# Fitting a helical minibinder to a peptidase A2 domain

The site on this target, a peptidase A2 domain-containing protein from the PVC group, poses a mixed chemical problem. Its strands and a neighboring helix present hydrophobic side chains, interspersed with charges and backbone groups that need polar partners. A binder has to cover the first kind while accommodating the second.

Target sequence: MALIYHYKILPGKKGSKVKTPSIPVCFKGNSNLKMDVIALVDSGADCSVIPKGLAEVLNLDLTGPKQDSFGFGGKIECIESDVSITLRQNHEEHEFKIPILVSSDDSCPIILGRNKFFSKFKITFDGKHEKLILKKHTV

Starting 64-residue binder: QEEIYETLFKKFFNKAVYDDDEEAQELALKYLKLAKKNAKDPKDKKIYKKMLKILYKQFGVEEQ

Modelled complex:
């Protein structure tokens, strides 16, 4: 089975609008707290990143080790944590836990990176048709 | 009622993102603001405010 998403137009730098391989994702925290957001699927990111505001909405554990992340105009302090995510299409639902970096910069984008996310699927970025295709690995 | 507005928010957010429904984006923000206004617990109001801040940024809309 494959999840097929069309690219989303999101705000870019300085008010530009950019078509991006971004998908709707449900982030699930403690005590059934959850929020649906749009997340960029980014093969250039080692680890998934969320802003601190989202981690607070989900009441995530923020006692983890601190780590620096680069690429958002310099060095940004992050906290290592984890979160459950749900990808939904039609009657199918895929839920799994991923490691994340919780960024102190609340303006950072929500990013799904390589660690423990890219290994779940064969991911195709079809730039011609502006589609993102996630295909679960066959056993 | 907060519960009703939260349910409507979820409905229109899903239409905005999964169905590419631009009109639904505005409705999603409207109902999330109403959920915040009608929340009785200050903790819940604070959570809704954080959710609105996230979605304003994702939709490219200025906070008002």
């Amino acid at each position: 089975m494959a999840l097929i998403y069309h690219y989303k137009i999101l705000p870019g730098k300085k008010g530009s609008k950019v078509k991006t391989p971004s998908i709707p994702v449900c982030f699930k925290g403690n005590s059934n707290l959850k929020m649906d957001v749009i997340a960029l699927v980014d093969s250039g990111a080692d680890c998934s990143v969320i802003p601190k505001g989202l981690a607070e909405v989900l009441n995530l554990d923020l006692t983890g080790p601190k780590q620096d992340s680069f690429g958002f105009g310099g060095k940004i302090e992050c906290i290592e944590s984890d979160v459950s995510i749900t990808l939904r299409q039609n009657h199918e639902e895929h839920e799994f836990k991923i490691p994340i970096l919780v960024s102190s910069d609340d303006s950072c984008p929500i990013i799904l990176g390589r660690n423990k996310f890219f290994s779940k699927f064969k991911i195709t970025f079809d730039g011609k048709h502006e589609k993102l295709i996630l295909k679960k690995h066959t056993v | 009622q907060e519960e009703i507005y939260e349910t409507l928010f979820k409905k229109f957010f899903n239409k905005a993102v999964y169905d590419d429904d631009e009109e639904a984006q505005e409705l999603a923000l409207k109902y999330l603001k109403l959920a915040k206004k009608n929340a009785k617990d200050p903790k819940d109001k604070k959570i809704y405010k954080k959710m609105l801040k996230i979605l304003y940024k994702q939709f490219g809309v200025e906070e008002q």

All structures here, and all verdicts on whether a mutation strengthens, weakens or maintains binding, are computed rather than measured.

On the binder's first helix, Phe13, Val17 and Tyr18 lie against the target's strands, and the nearby loop residue Asp20 pairs with target Lys8. On the third helix, Ile47, Met51, Ile54 and Leu55 cover target Met35, Leu54 and Val57, while binder Lys50, Lys57 and Gln58 supply polar contacts. Each variant mutates the incumbent, the best binder so far.

## Val17Trp and Gln58Phe

With Val17Trp and Gln58Phe, computed binding goes down sharply. The original residues hydrogen-bond to target Lys8 and Ile38, respectively, and both touch Ile38. The variant cannot be placed reliably, so crowding by two large rings is only a plausible explanation.

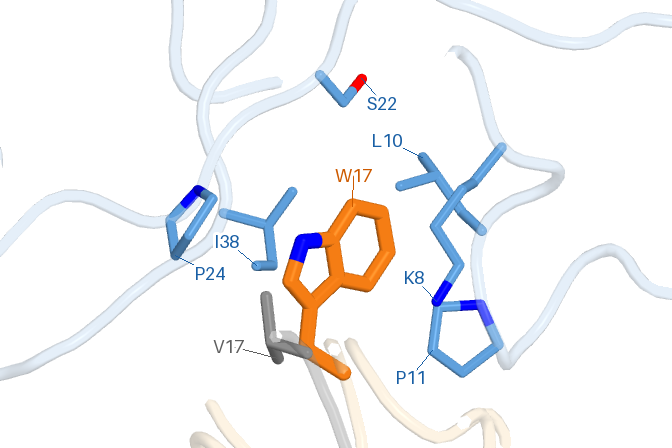
Val17Trp is shown with the old side chain gray, the new one orange, and target residues including Lys8, Pro24 and Ile38 blue. In every panel, a dashed line is a polar contact in that particular model; only those that persist from model to model count as bonds in the text.

## Phe13His and Leu55Tyr

Phe13His with Leu55Tyr leaves predicted affinity about the same. His13 trades packing against target Asp36 and Val37 for a hydrogen bond to the Asp36 backbone, while Tyr55 loses target Met35. Gain and loss may cancel, and the incumbent stays.

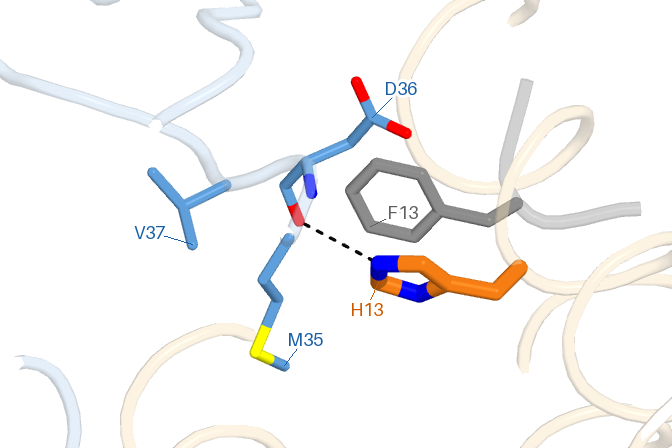
Phe13His beside target Met35, Asp36 and Val37.

## Ile47Leu and Gln58Leu

The Ile47Leu, Gln58Leu variant comes out behind in the prediction. Leu47 still touches target Val57, but the Leu58 side chain cannot hydrogen-bond to the backbone of target Ile38. Binder Met51 and Leu55 also lose target Met35, so both polar and hydrophobic losses may contribute.

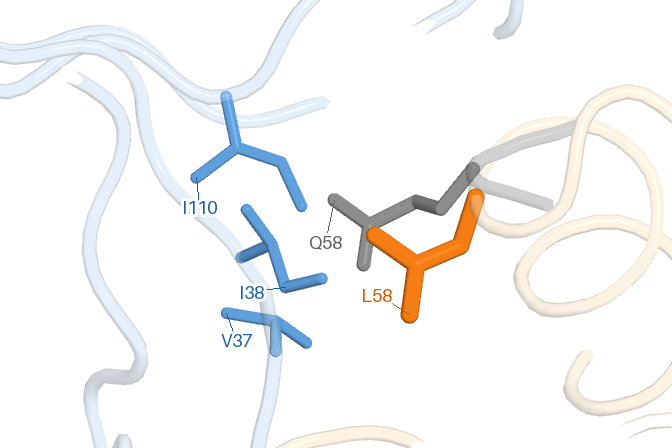
Gln58Leu with target Val37, Ile38 and Ile110.

## Val17Arg and Lys50Gln

Val17Arg and Lys50Gln are predicted to destabilize the complex greatly. Arg17 keeps the backbone hydrogen bond to target Lys8 but loses Ile38, and Gln50 replaces the salt bridge to target Glu56 with a hydrogen bond. A long, charged side chain probably suits valine's hydrophobic spot poorly.

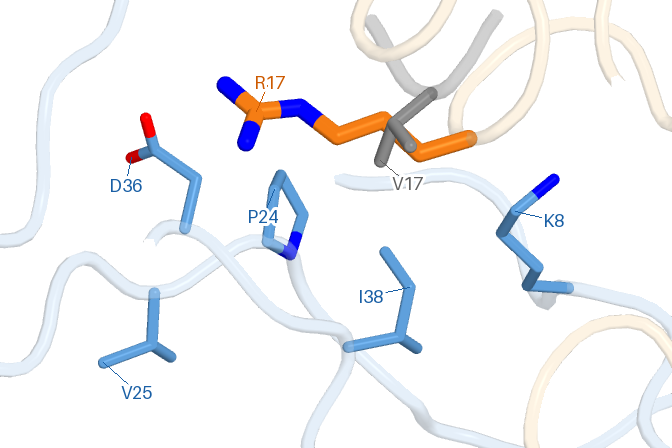
Val17Arg near target Lys8, Pro24 and Ile38.

## Met51Ile and Ile54Phe

Computed binding holds steady with Met51Ile and Ile54Phe, and neither is kept. Ile51 retains methionine's partners, while Phe54 additionally reaches target Val37, Pro51, Gly53 and Ile110. However, the binder shifts and loses its salt bridge to target Glu56, perhaps offsetting the broader packing.

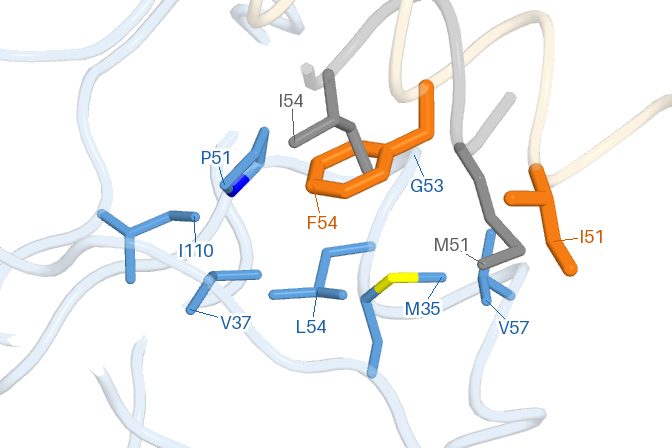
Ile54Phe and Met51Ile among target Met35, Val37, Leu54 and Val57.

## Lys57His and Phe59His

Predicted affinity is lower with Lys57His and Phe59His. His57 rests against target Ser107 without lysine's hydrogen bond to its backbone, and position 59 only grazes the target before and after. These small changes do not clearly explain the decline.

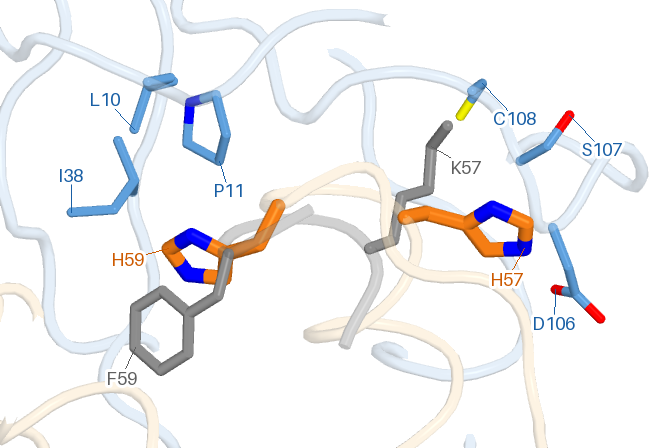
Lys57His and Phe59His near target Pro11, Ile38 and Ser107.

## Phe13Tyr and Gln58Ile

Phe13Tyr with Gln58Ile comes out about level in the prediction, so the incumbent stays. Ile58 contacts target Val37 and Ile38 but forfeits glutamine's hydrogen bond, while Tyr13 gains one to the backbone of target Asp36. The loss at 58 can apparently be offset.

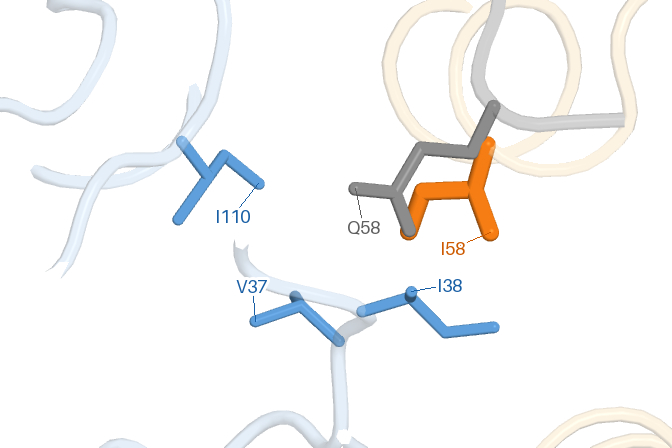
Gln58Ile beside target Val37, Ile38 and Ile110.

## Gln1Met and Lys57Leu

Gln1Met and Lys57Leu make little difference to computed binding and are not kept. Position 1 has no lasting target contact either way. Leu57 touches target Ser107 without hydrogen-bonding to it, suggesting that this bond is dispensable here.

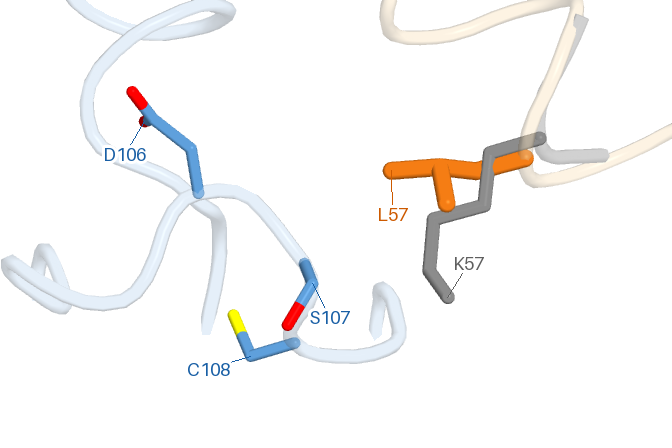
Lys57Leu with target Asp106, Ser107 and Cys108.

## Met51Lys and Phe59Trp

With Met51Lys and Phe59Trp, computed binding goes up, making this variant the incumbent. Lys51 preserves packing against target Met35 and Val57 and adds a hydrogen bond to the backbone of target Lys34. Lysine can do both because its amine tips a long hydrocarbon chain. The larger Trp59 settles against target Ile38, which phenylalanine only brushes. Either mutation could account for the gain.

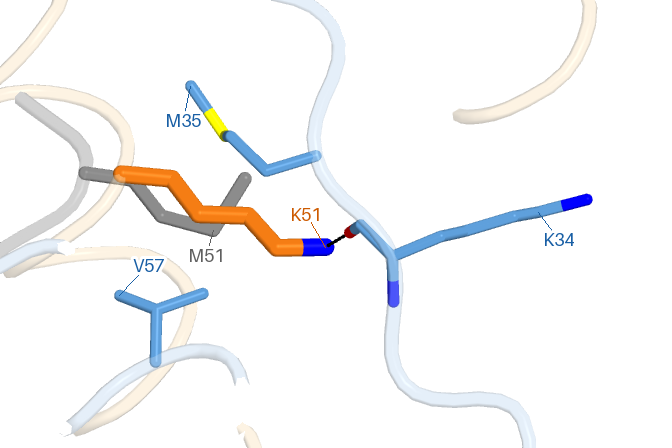
Met51Lys beside target Lys34, Met35 and Val57.

## Phe12Tyr and Lys50His

Phe12Tyr with Lys50His falls behind the new incumbent in the prediction. Position 12 stays off the interface, while His50 exchanges the salt bridge to target Glu56 for a hydrogen bond. Elsewhere, binder Tyr18 loses target Tyr5. The cost cannot be assigned to one mutation.

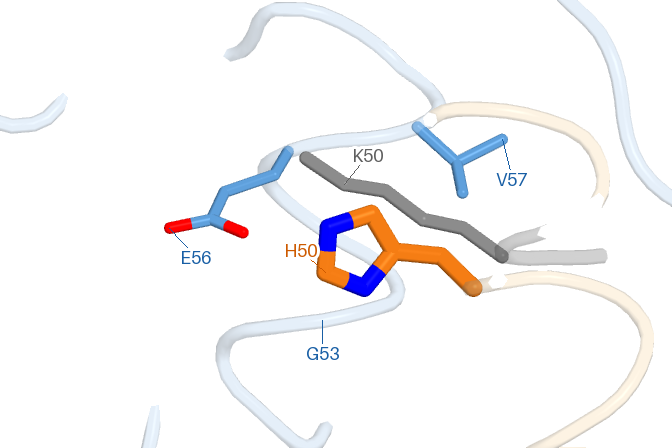
Lys50His with target Gly53, Glu56 and Val57.

## Asp20Tyr and Lys51Leu

Predicted affinity is far lower with Asp20Tyr and Lys51Leu. Tyr20 contacts target His6 in place of the salt bridge to Lys8. Leu51 keeps target Met35 but loses Val57 and the hydrogen bond to Lys34. Removing two polar anchors probably outweighs the new contacts.

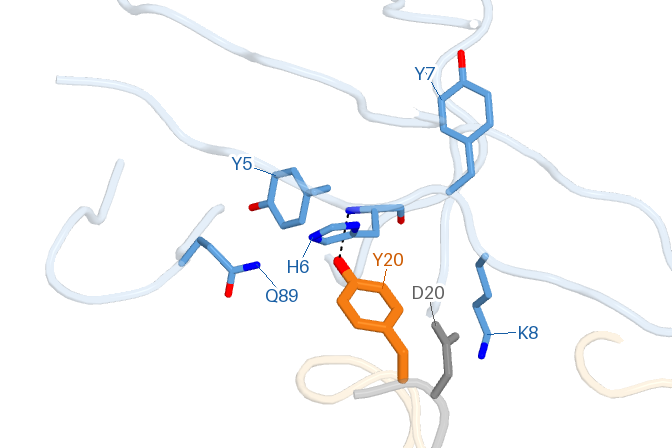
Asp20Tyr near target His6 and Lys8.

## Lys51Gln and Gln58Asn

Lys51Gln and Gln58Asn are predicted to destabilize the complex. Gln51 hydrogen-bonds to the target backbone at Asp36 instead of Lys34 and loses Val57. Asn58 keeps both interactions with target Ile38, which hints that the cost lies at 51, although asparagine's shorter reach may also matter.

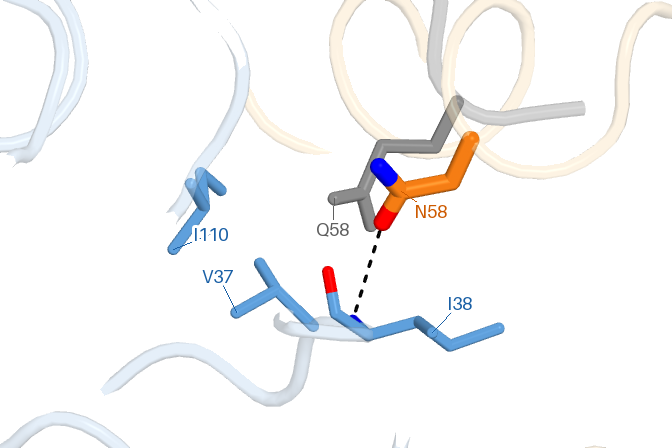
Gln58Asn with target Val37, Ile38 and Ile110.

## Lys50Arg and Gln58Lys

Computed binding goes down steeply with Lys50Arg and Gln58Lys, and no dependable bound arrangement emerges. Arginine could in principle preserve the salt bridge to target Glu56. Lys58 is therefore the likelier cause, since it would bring a charge against hydrophobic target Ile38.

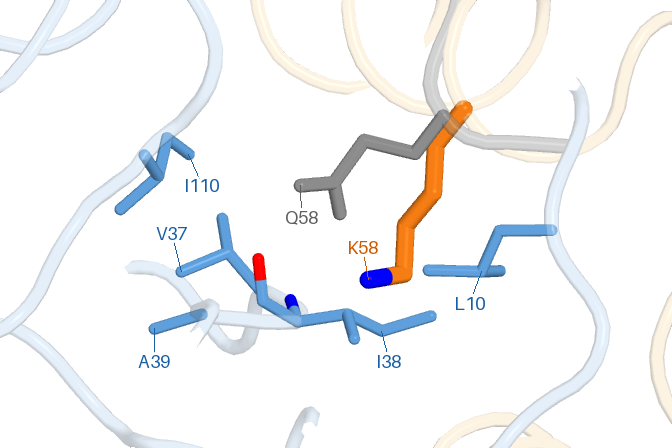
Gln58Lys, overlaid on the incumbent's pose, near target Leu10, Val37, Ile38 and Ile110.

## Lys10Leu and Ile47Val

Lys10Leu and Ile47Val leave predicted affinity essentially unchanged, and the incumbent stands. Leu10 removes a positive charge near target Lys34 and touches Asp36, while position 47 still only skims target Val57. Relieving that repulsion seems to offer little in this pairing.

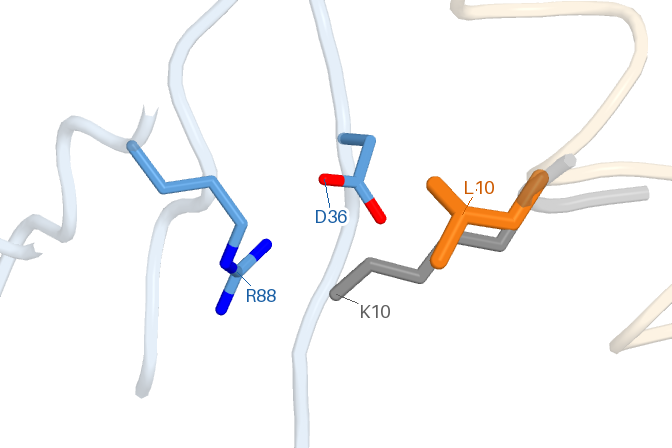
Lys10Leu beside target Asp36 and Arg88.

## Phe13Asn and Lys50His

Phe13Asn with Lys50His comes out far ahead in the prediction and becomes the incumbent. Asn13 gives up aromatic packing for a hydrogen bond to the backbone of target Asp36. Binder Val17 and Tyr18 also engage Asp36, while losing their hydrogen bonds to target Lys8 and Arg88. His50 lies against target Gly53 and hydrogen-bonds to Glu56.

Because Lys50His brings no predicted gain alongside Phe12Tyr, Asn13 is the likelier driver, perhaps by letting the first helix settle against the strand. Neither mutation is tested alone, however.

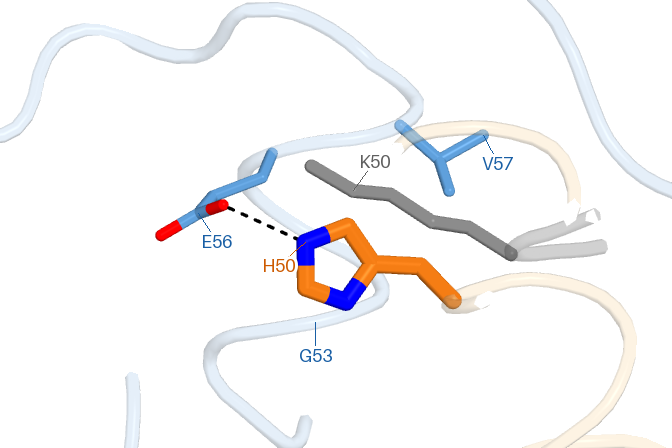
Lys50His near target Gly53, Glu56 and Val57.

## Leu55Val and Lys57Leu

Leu55Val and Lys57Leu lower predicted affinity. The shorter Val55 scarcely reaches target Met35, and Leu57 loses target Cys108 and the hydrogen bond to Ser107. The earlier tolerance of Lys57Leu points toward Val55, though the incumbent has since changed.

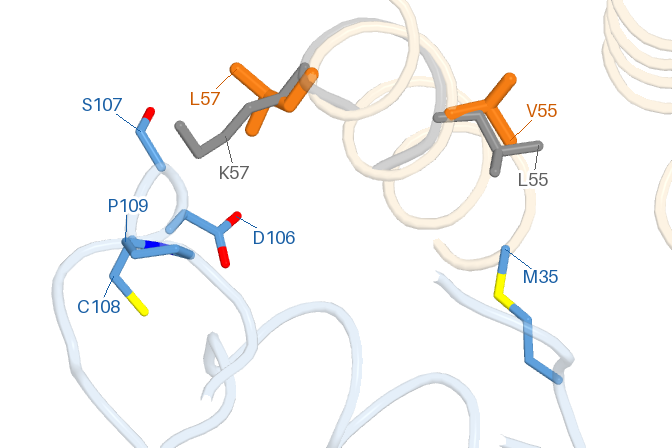
Lys57Leu and Leu55Val with target Met35, Ser107 and Cys108.

## Ile47Phe and Gln58Leu

Computed binding goes down with Ile47Phe and Gln58Leu. Despite its size, Phe47 makes only glancing contact with target Val57, where isoleucine packs. Leu58 loses target Val37 and the hydrogen bond to the Ile38 backbone. Both losses plausibly contribute.

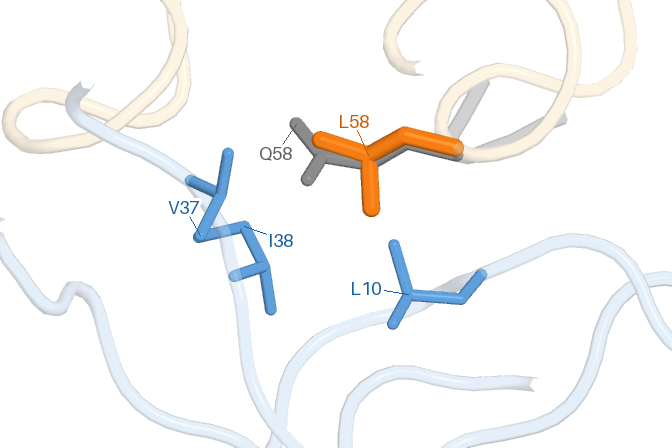
Gln58Leu beside target Leu10, Val37 and Ile38.

## Leu55Ala and Gln58Thr

The Leu55Ala, Gln58Thr variant comes out behind in the prediction. Ala55 loses target Met35, Thr58 touches target Ile38 without a hydrogen bond, and binder Trp59 loses target Leu10. Both replacements seem too short, despite a new salt bridge from binder Lys46 to target Glu56.

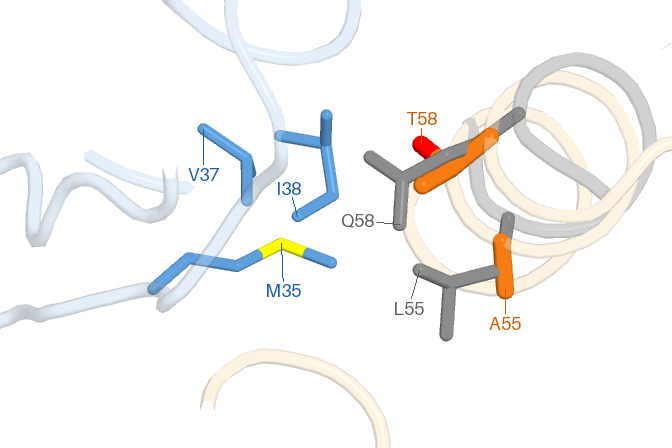
Gln58Thr and Leu55Ala with target Met35, Val37 and Ile38.

## What this target wants from a binder

The best design carries Phe13Asn, Lys50His, Met51Lys and Phe59Trp. Its predicted affinity is far higher than the starting binder's, and its interface is modelled with confidence.

Final sequence: QEEIYETLFKKFNNKAVYDDDEEAQELALKYLKLAKKNAKDPKDKKIYKHKLKILYKQWGVEEQ

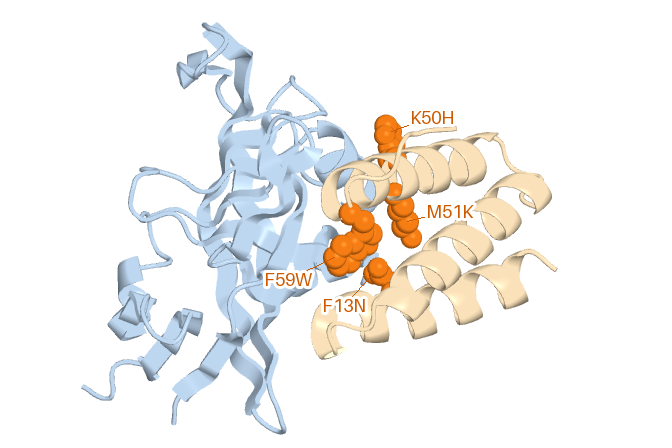
The final complex, with the target pale blue, the binder pale orange and the changed side chains as orange spheres.

Along the target's strands, the predictions favor a small polar residue at binder position 13 to meet the backbone of target Asp36, a compact hydrophobe at 17, tyrosine at 18, and an acid at 20 facing target Lys8.

On the binder's third helix, they favor hydrophobic side chains at 47, 54 and 55 to cover target Val57, Leu54 and Met35. Lys51 shares that packing, although its hydrogen bond to target Lys34 is absent from the final model, and Trp59 now rests on target Leu10. Binder His50, Lys53 and Lys57 supply polar partners for target Glu56, Asp106 and Ser107. Binder Gln58 combines packing with a hydrogen bond to the target backbone, and no variant replacing it comes out ahead in the prediction.

The predictions argue against bulky or charged residues at 17 and 58, shortening 55, and giving up the acid at 20. Because the mutations all come in pairs, each of these preferences remains an inference.